# Edits to a minibinder against a Paenibacillus nucleoside-diphosphate sugar epimerase

The target is a nucleoside-diphosphate sugar epimerase from Paenibacillus, or possibly one domain of it.

Target sequence: MQQKLDEVLAHLAHAHHQVARVLEAERHVNVRMAEMISVMPDMLPHFTDMQGLIDGAGQLNAGIVSYLGNLADLEEMIADSITHIVREMAASDEE

Starting binder sequence: MSEEEKEKLLEKLIKNKDEIKKLKKKYEENLDEIIKIGAIGFKTPEDKEEVKKELEKLGERFKENVEEQKEIIEEEEEEEEEEEEEEE

All structures and changes in binding described here are computational predictions rather than experimental observations.

## 1. Design K6D+K17E+K24F

Three lysines in the binder's first helix are replaced. Lys6 rests against target Leu9, Val86 and Met89, Lys17 against target Ala72 and Glu76, and Lys24 against target Val65, Leu68 and Gly69. The combination is predicted to be strongly deleterious relative to the parent (the best design so far, here the starting sequence).

The variant cannot be placed reliably on the target, so its contacts are unknown. Binder Glu17 may be repelled by target Glu75 and Glu76, and Asp6 lacks the long aliphatic stem that lysine offers a nonpolar patch, but no single edit can be blamed.

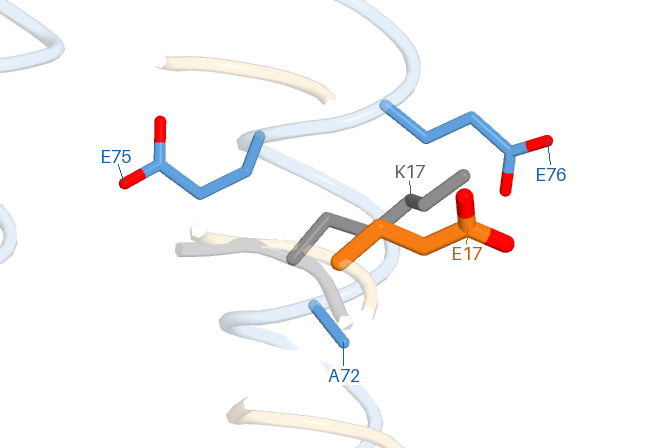
K17E is overlaid on the parent's pose, with the old side chain in gray, the new one in orange and target Ala72, Glu75 and Glu76 in blue. Only one of the repeated predictions is pictured each time, with dashes for its possible hydrogen bonds; the text follows the consensus of the predictions, so the two can differ.

## 2. Design K21Y+Q69R+E83F

Binder Lys21, in the first helix, touches target Ala72 and forms a salt bridge with Glu76. In the second helix, binder Gln69 lies against target Leu23 and Arg27 and hydrogen bonds to Glu26, Asn30 and the Leu23 backbone, while binder Glu83 has no consistent partner. This design comes out far behind in the prediction.

No dependable complex emerges. Loss of the salt bridge could contribute, as could forcing arginine into a hydrogen-bond network beside the positively charged target Arg27.

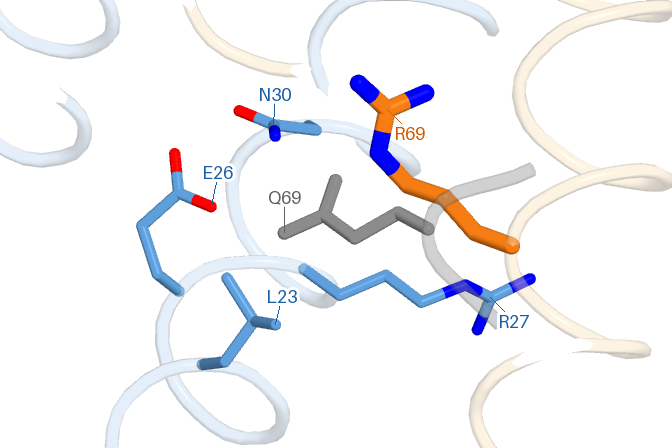
Q69R is overlaid on the parent's pose near target Leu23, Glu26, Arg27 and Asn30.

## 3. Design L55R+E83Q

Both edits fall in the binder's second helix, where Glu83 makes no lasting contact and Leu55 sits against target Met40 and Pro41. The variant is expected to be a much weaker binder.

Its placement is uncertain. L55R is the likelier cause, since it brings a charge to a nonpolar contact, although it is not tested alone.

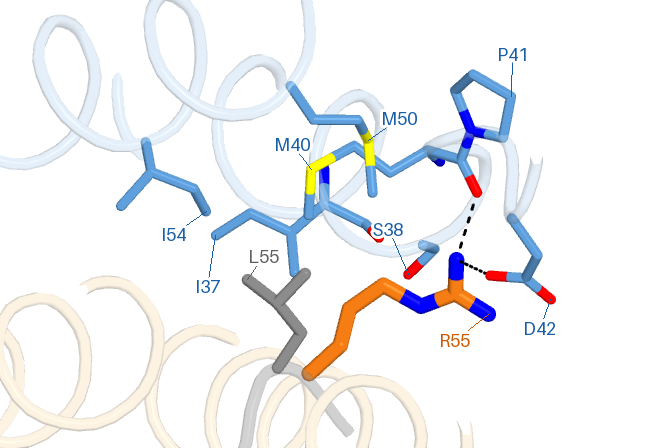
L55R is shown with nearby target residues, including Ile37, Met40, Pro41 and Asp42.

## 4. Design L10N

Leu10, in the binder's first helix, makes hydrophobic contact with target Ala79 and Ile82. The edit is predicted to be neutral and is not carried forward.

Asn10 only grazes target Ala79, Ile82 and Thr83. That the contact can loosen without an evident cost suggests that this leucine contributes little.

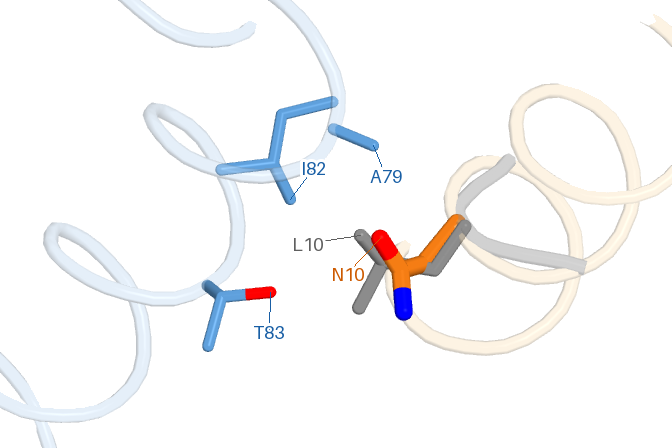
L10N is shown beside target Ala79, Ile82 and Thr83.

## 5. Design G59K

Gly59, in the binder's second helix, has only marginal contact with target Ile37 and Ser38. Lysine here is predicted to be damaging.

The modelled complex is too uncertain to show why. The helix may pass so close to the target that a long, charged side chain has little room.

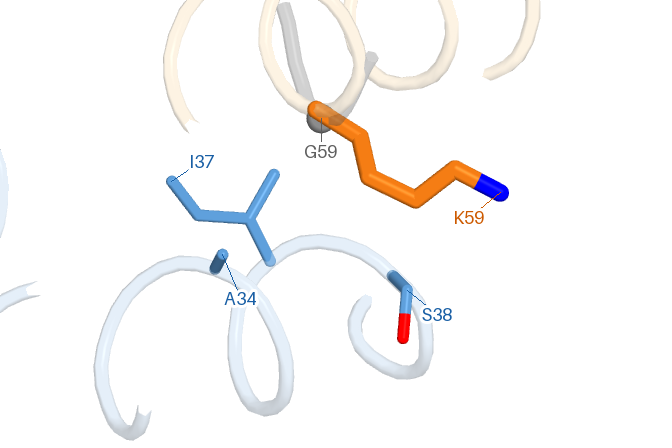
G59K is shown with target Ala34, Ile37 and Ser38.

## 6. Design I20V+K63G

Ile20, in the binder's first helix, nestles against target Leu68, Leu71 and Ala72. Lys63, in its second helix, brushes target Ala34 and Ser38. The pair comes out behind the parent in the prediction.

There is no trustworthy structure to inspect. Valine offers less hydrophobic surface and glycine tends to destabilize helices, but this design does not separate the two effects.

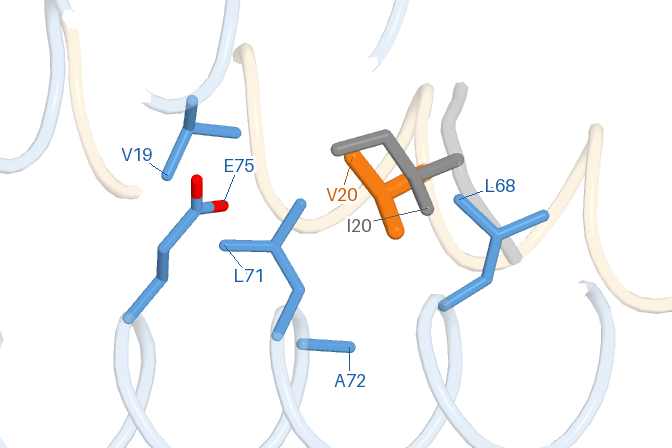
I20V is shown with target Val19, Leu68, Leu71, Ala72 and Glu75.

## 7. Design K24D+F42Y

Binder Lys24 lies along target Val65, Leu68 and Gly69. Phe42, in the loop between the binder's helices, contacts target Leu44, Met50 and Gln51. Together the edits are predicted to be severely damaging.

The binding mode is unresolved. Both edits bring polar atoms toward largely nonpolar contacts, aspartate through a carboxylate on a short stem and tyrosine through its hydroxyl, and either might be costly.

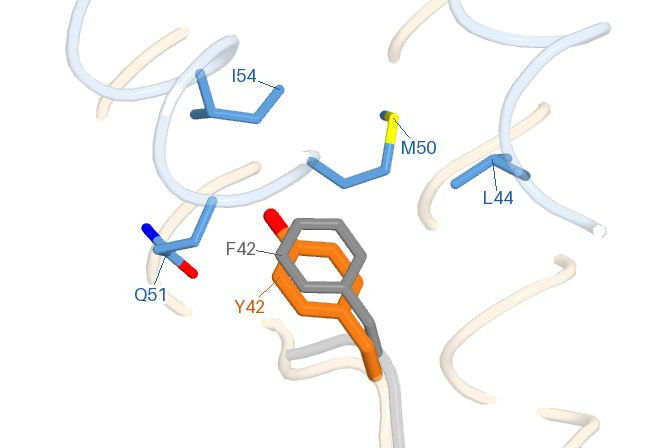
F42Y is overlaid on the parent's pose near target Leu44, Met50, Gln51 and Ile54.

## 8. Design F42H+E80Y

Binder Phe42, which meets target Leu44, Met50 and Gln51, is changed along with Glu80, a second-helix residue that touches and hydrogen bonds to target His17. The result is expected to be a weaker binder.

New contacts cannot be assigned with confidence. The smaller, more polar histidine may cover target Leu44 and Met50 less well, though E80Y could also contribute.

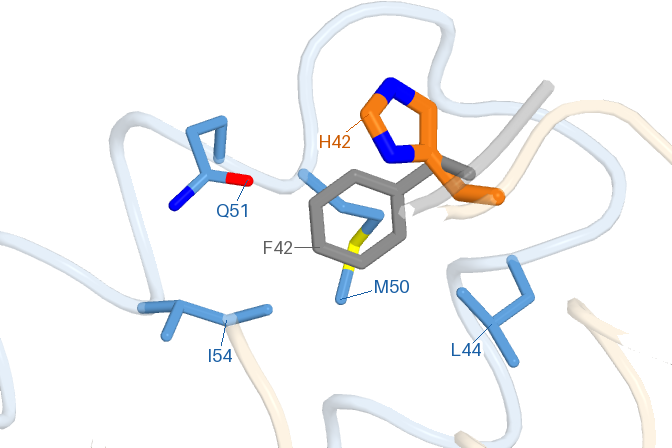
F42H is shown with target Leu44, Met50, Gln51 and Ile54.

## 9. Design E77Q

Glu77, in the binder's second helix, sits close to the like charge of target Glu24. Exchanging it for glutamine is predicted to be deleterious.

The variant has no well-defined position on the target. The parent's contacts do not explain the result, since removing the charge should relieve a repulsion.

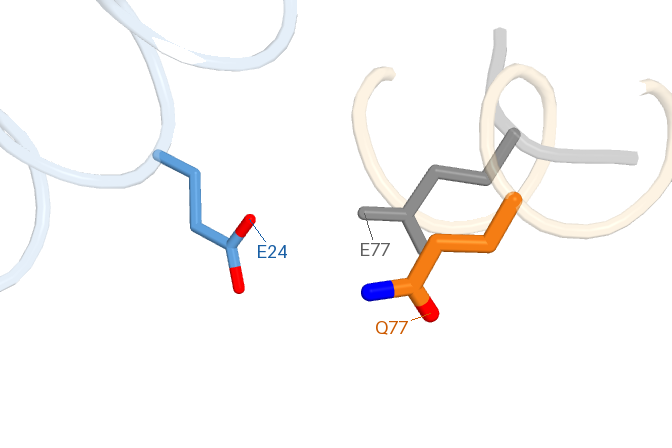
E77Q is overlaid on the parent's pose beside target Glu24.

## 10. Design L9T+L58Q

Binder Leu9, in the first helix, contacts target Ala13, His16 and Ile82, and binder Leu58, in the second, contacts target Ile37. The prediction puts this design far behind the parent.

No reliable arrangement is found. Making a hydrophobic contact more polar on each helix plausibly accounts for the loss, with each edit's share unknown.

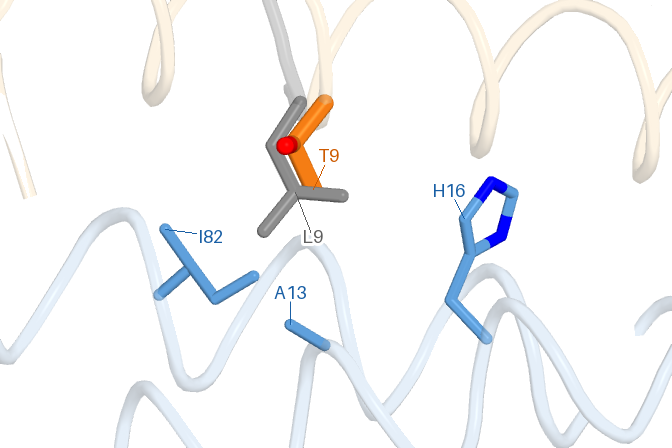
L9T is overlaid on the parent's pose near target Ala13, His16 and Ile82.

## 11. Design L31F

Leu31, in the binder's first helix, lies against target Gly58, Asn61 and Ala62. With phenylalanine here, the design is expected to be a far weaker binder.

Its contacts cannot be read reliably. Glycine and alanine leave the target's backbone exposed, and a rigid ring may be too bulky for such a close approach between helices.

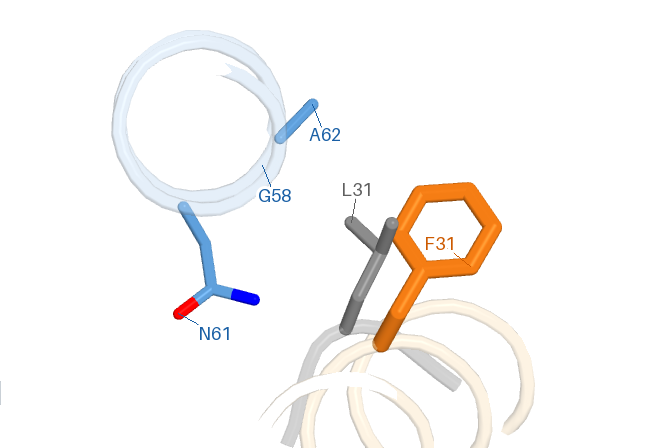
L31F is overlaid on the parent's pose near target Gly58, Asn61 and Ala62.

## 12. Design L13V+L31Q+E76S

In the binder's first helix, Leu13 contacts target His16, Glu75, Ile78 and Ala79, and Leu31 contacts target Gly58, Asn61 and Ala62. In the second, binder Glu76 touches target His16 and Ala20 and hydrogen bonds to the histidine. The combination is predicted to be strongly beneficial and becomes the parent.

Gln31 hydrogen bonds to target Asn61 and to the backbone of Gly58 and Ala62, suggesting that a flexible amide suits this exposed stretch. Val13 keeps the leucine's contacts except target His16, and Ser76 has no stable partner.

The binder also shifts. Its Leu9 trades target Ala13 for target Leu9, its Ile20 reaches target His16, and its Lys17 gains a backbone hydrogen bond with target Glu75. Meanwhile, binder Lys6 leaves target Leu9, and binder Tyr27 loses its hydrogen bond to target Asn30. With three edits and a changed pose, the gain cannot be assigned to one residue.

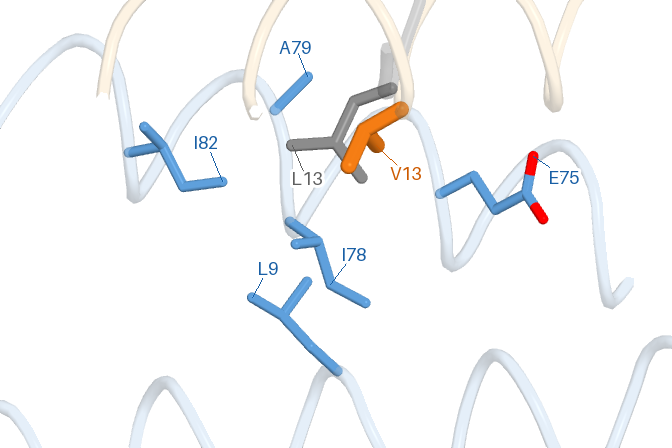
L13V is shown with the two binders superposed, near target Leu9, Glu75, Ile78, Ala79 and Ile82.

## 13. Design N16L

In the new parent, first-helix Asn16 rests against target His16. The edit is predicted to be advantageous and is carried forward.

Binder Leu16 keeps that contact, and binder Tyr27 gains one with target Leu68. Leucine probably offers the histidine ring a better nonpolar surface, and it also favors a helix more than asparagine does.

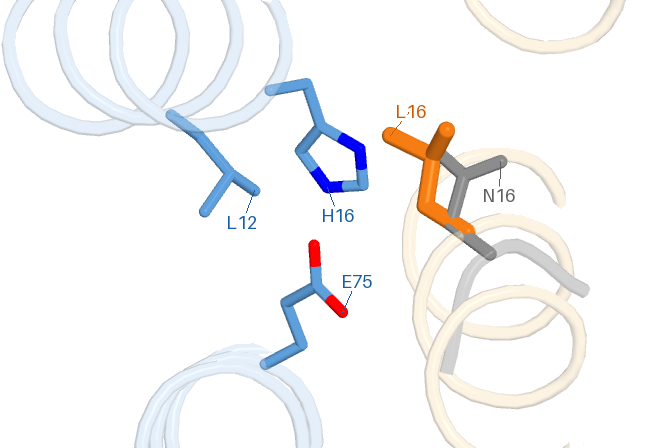
N16L is shown with target Leu12, His16 and Glu75.

## 14. Design G38S

Gly38, late in the binder's first helix, lightly contacts target Gln51 and Ile54. The design comes out about level in the prediction, and the parent is retained.

Ser38 hydrogen bonds to target Gln51 and Asp55 and also forms a backbone hydrogen bond with Gln51. These bonds may merely replace ones to water, leaving little net gain.

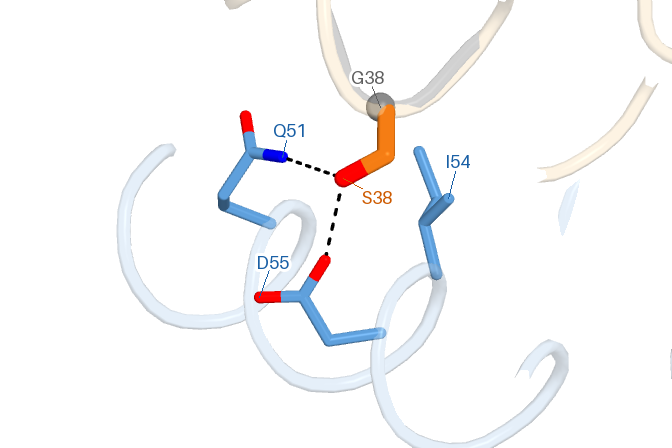
G38S is shown with target Gln51, Ile54 and Asp55.

## 15. Design I20V

Binder Ile20 now contacts target His16, Leu68, Leu71 and Ala72. On its own, valine is predicted to be tolerated, with no clear change, and it is not kept.

Val20 loses target His16 but holds the rest, which may be the part that matters. Contacts between binder Leu23 and target Leu23, and between binder Tyr27 and target Leu68, also lapse. The result points toward K63G as the liability in design 6, although the parents differ.

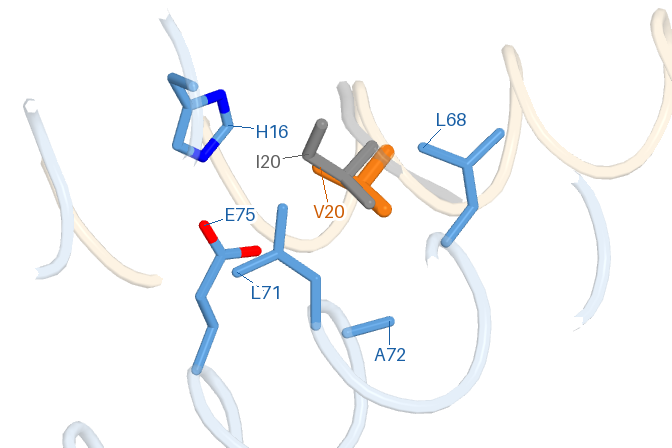
I20V is shown with target His16, Leu68, Leu71, Ala72 and Glu75.

## 16. Design K48R+E80Q

In the parent's second helix, Lys48 touches target Ile37 and hydrogen bonds to the backbone of target Met40, while Glu80 no longer has a regular partner. This pair comes out ahead in the prediction and becomes the parent.

Arg48 only skims target Leu44, and Gln80 settles against target His17. The pose shifts, bringing binder Met1 and Lys6 onto target Leu9 and binder Leu9 onto target Ala13. Met1 leaves target Gln2, and binder Lys17 loses both target Ala72 and its backbone hydrogen bond with target Glu75. Better nonpolar packing near the binder's N terminus may explain the gain, but neither edit is isolated.

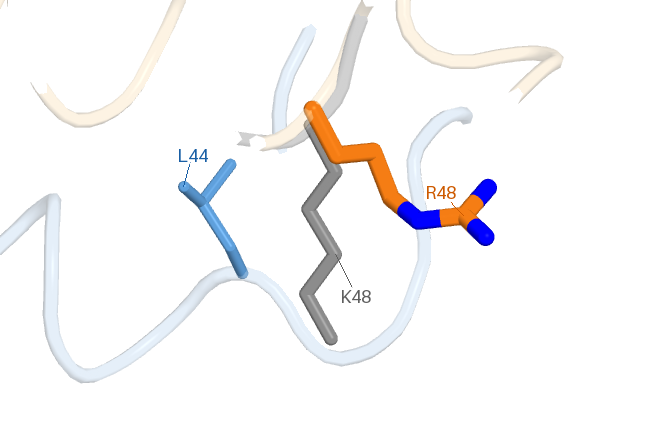
K48R is shown with the two binders superposed, beside target Leu44.

## 17. Design Y27R

Tyr27, in the binder's first helix, lies against target Asn30, Ile64 and Leu68, with a hydrogen bond to Asn30 and a backbone hydrogen bond with Asn61. The arginine variant is expected to be a weaker binder.

Arg27 preserves the hydrogen bonds but loses target Leu68. Binder Ile20, Leu23 and Lys52 also lose target Leu23, Leu68 and Pro41, respectively. The ring's hydrophobic packing therefore seems to supply something that hydrogen bonding alone does not.

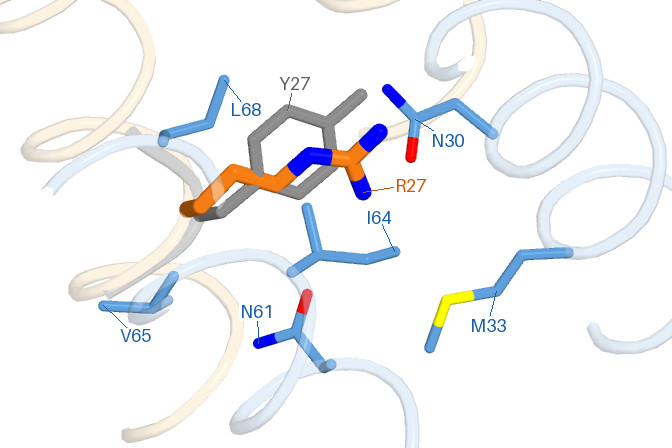
Y27R is shown with nearby target residues, including Asn30, Asn61, Ile64 and Leu68.

## 18. Design I72W

Ile72, in the binder's second helix, makes glancing contact with target Leu23. Tryptophan is predicted to be highly deleterious.

Trp72 presses against target Leu23, and binder Ile37 gains contact with target Ile54. However, binder Gln69 loses its packing with target Leu23, binder Val66 its backbone hydrogen bond with target Arg27, and binder Lys52 its contact with target Leu44. The large indole may wedge the second helix out of its preferred position.

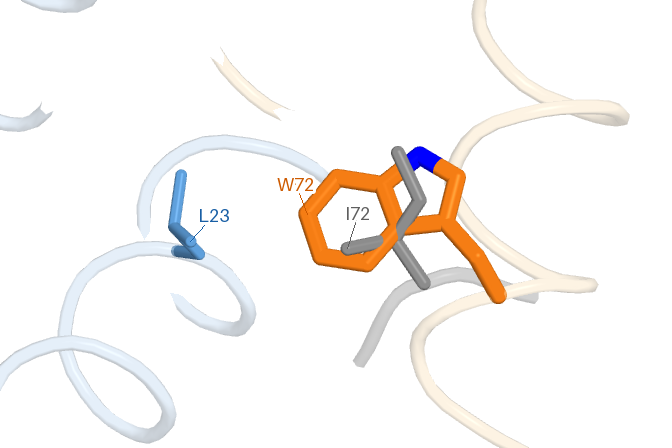
I72W is shown beside target Leu23.

## Final design and what the predictions favor

The best design overall is design 16, which carries L13V+N16L+L31Q+K48R+E76S+E80Q. It is expected to be a much stronger binder than the starting design, and its interface is predicted with confidence.

Final binder sequence: MSEEEKEKLLEKVIKLKDEIKKLKKKYEENQDEIIKIGAIGFKTPEDREEVKKELEKLGERFKENVEEQKEIIEESEEEQEEEEEEEE

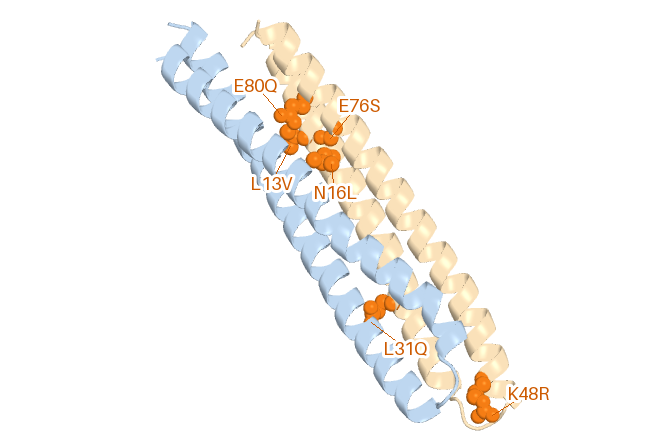
The whole final complex is shown with the target in pale blue, the binder in pale orange and the side chains that differ from the start as orange spheres.

The predictions favor two helices that lay largely nonpolar surfaces along the target. On the binder's first helix, single edits support leucine at position 16, against target His16, and tyrosine over arginine at 27, against target Ile64 and Leu68. Position 20 accepts isoleucine or valine, and position 10 tolerates asparagine. At 31, glutamine bonds to the target's exposed backbone and belongs to a strongly favored combination, whereas phenylalanine is strongly disfavored.

Evidence from combined edits is less direct. It favors keeping leucines at binder positions 9, 55 and 58, phenylalanine at 42, lysines at 6, 17, 21 and 24, and the glutamine at 69 that bonds to target Glu26 and Asn30. Binder Val13, Arg48, Ser76 and Gln80 are likewise supported only in combination.

The predictions argue against adding bulk where the second helix runs close to the target, as at binder positions 59 and 72, and generally against placing charges on hydrophobic contacts. They also favor keeping binder Glu77 despite its acidic neighbor. Neither removing an apparent repulsion nor adding hydrogen bonds is enough to ensure stronger predicted binding to this target.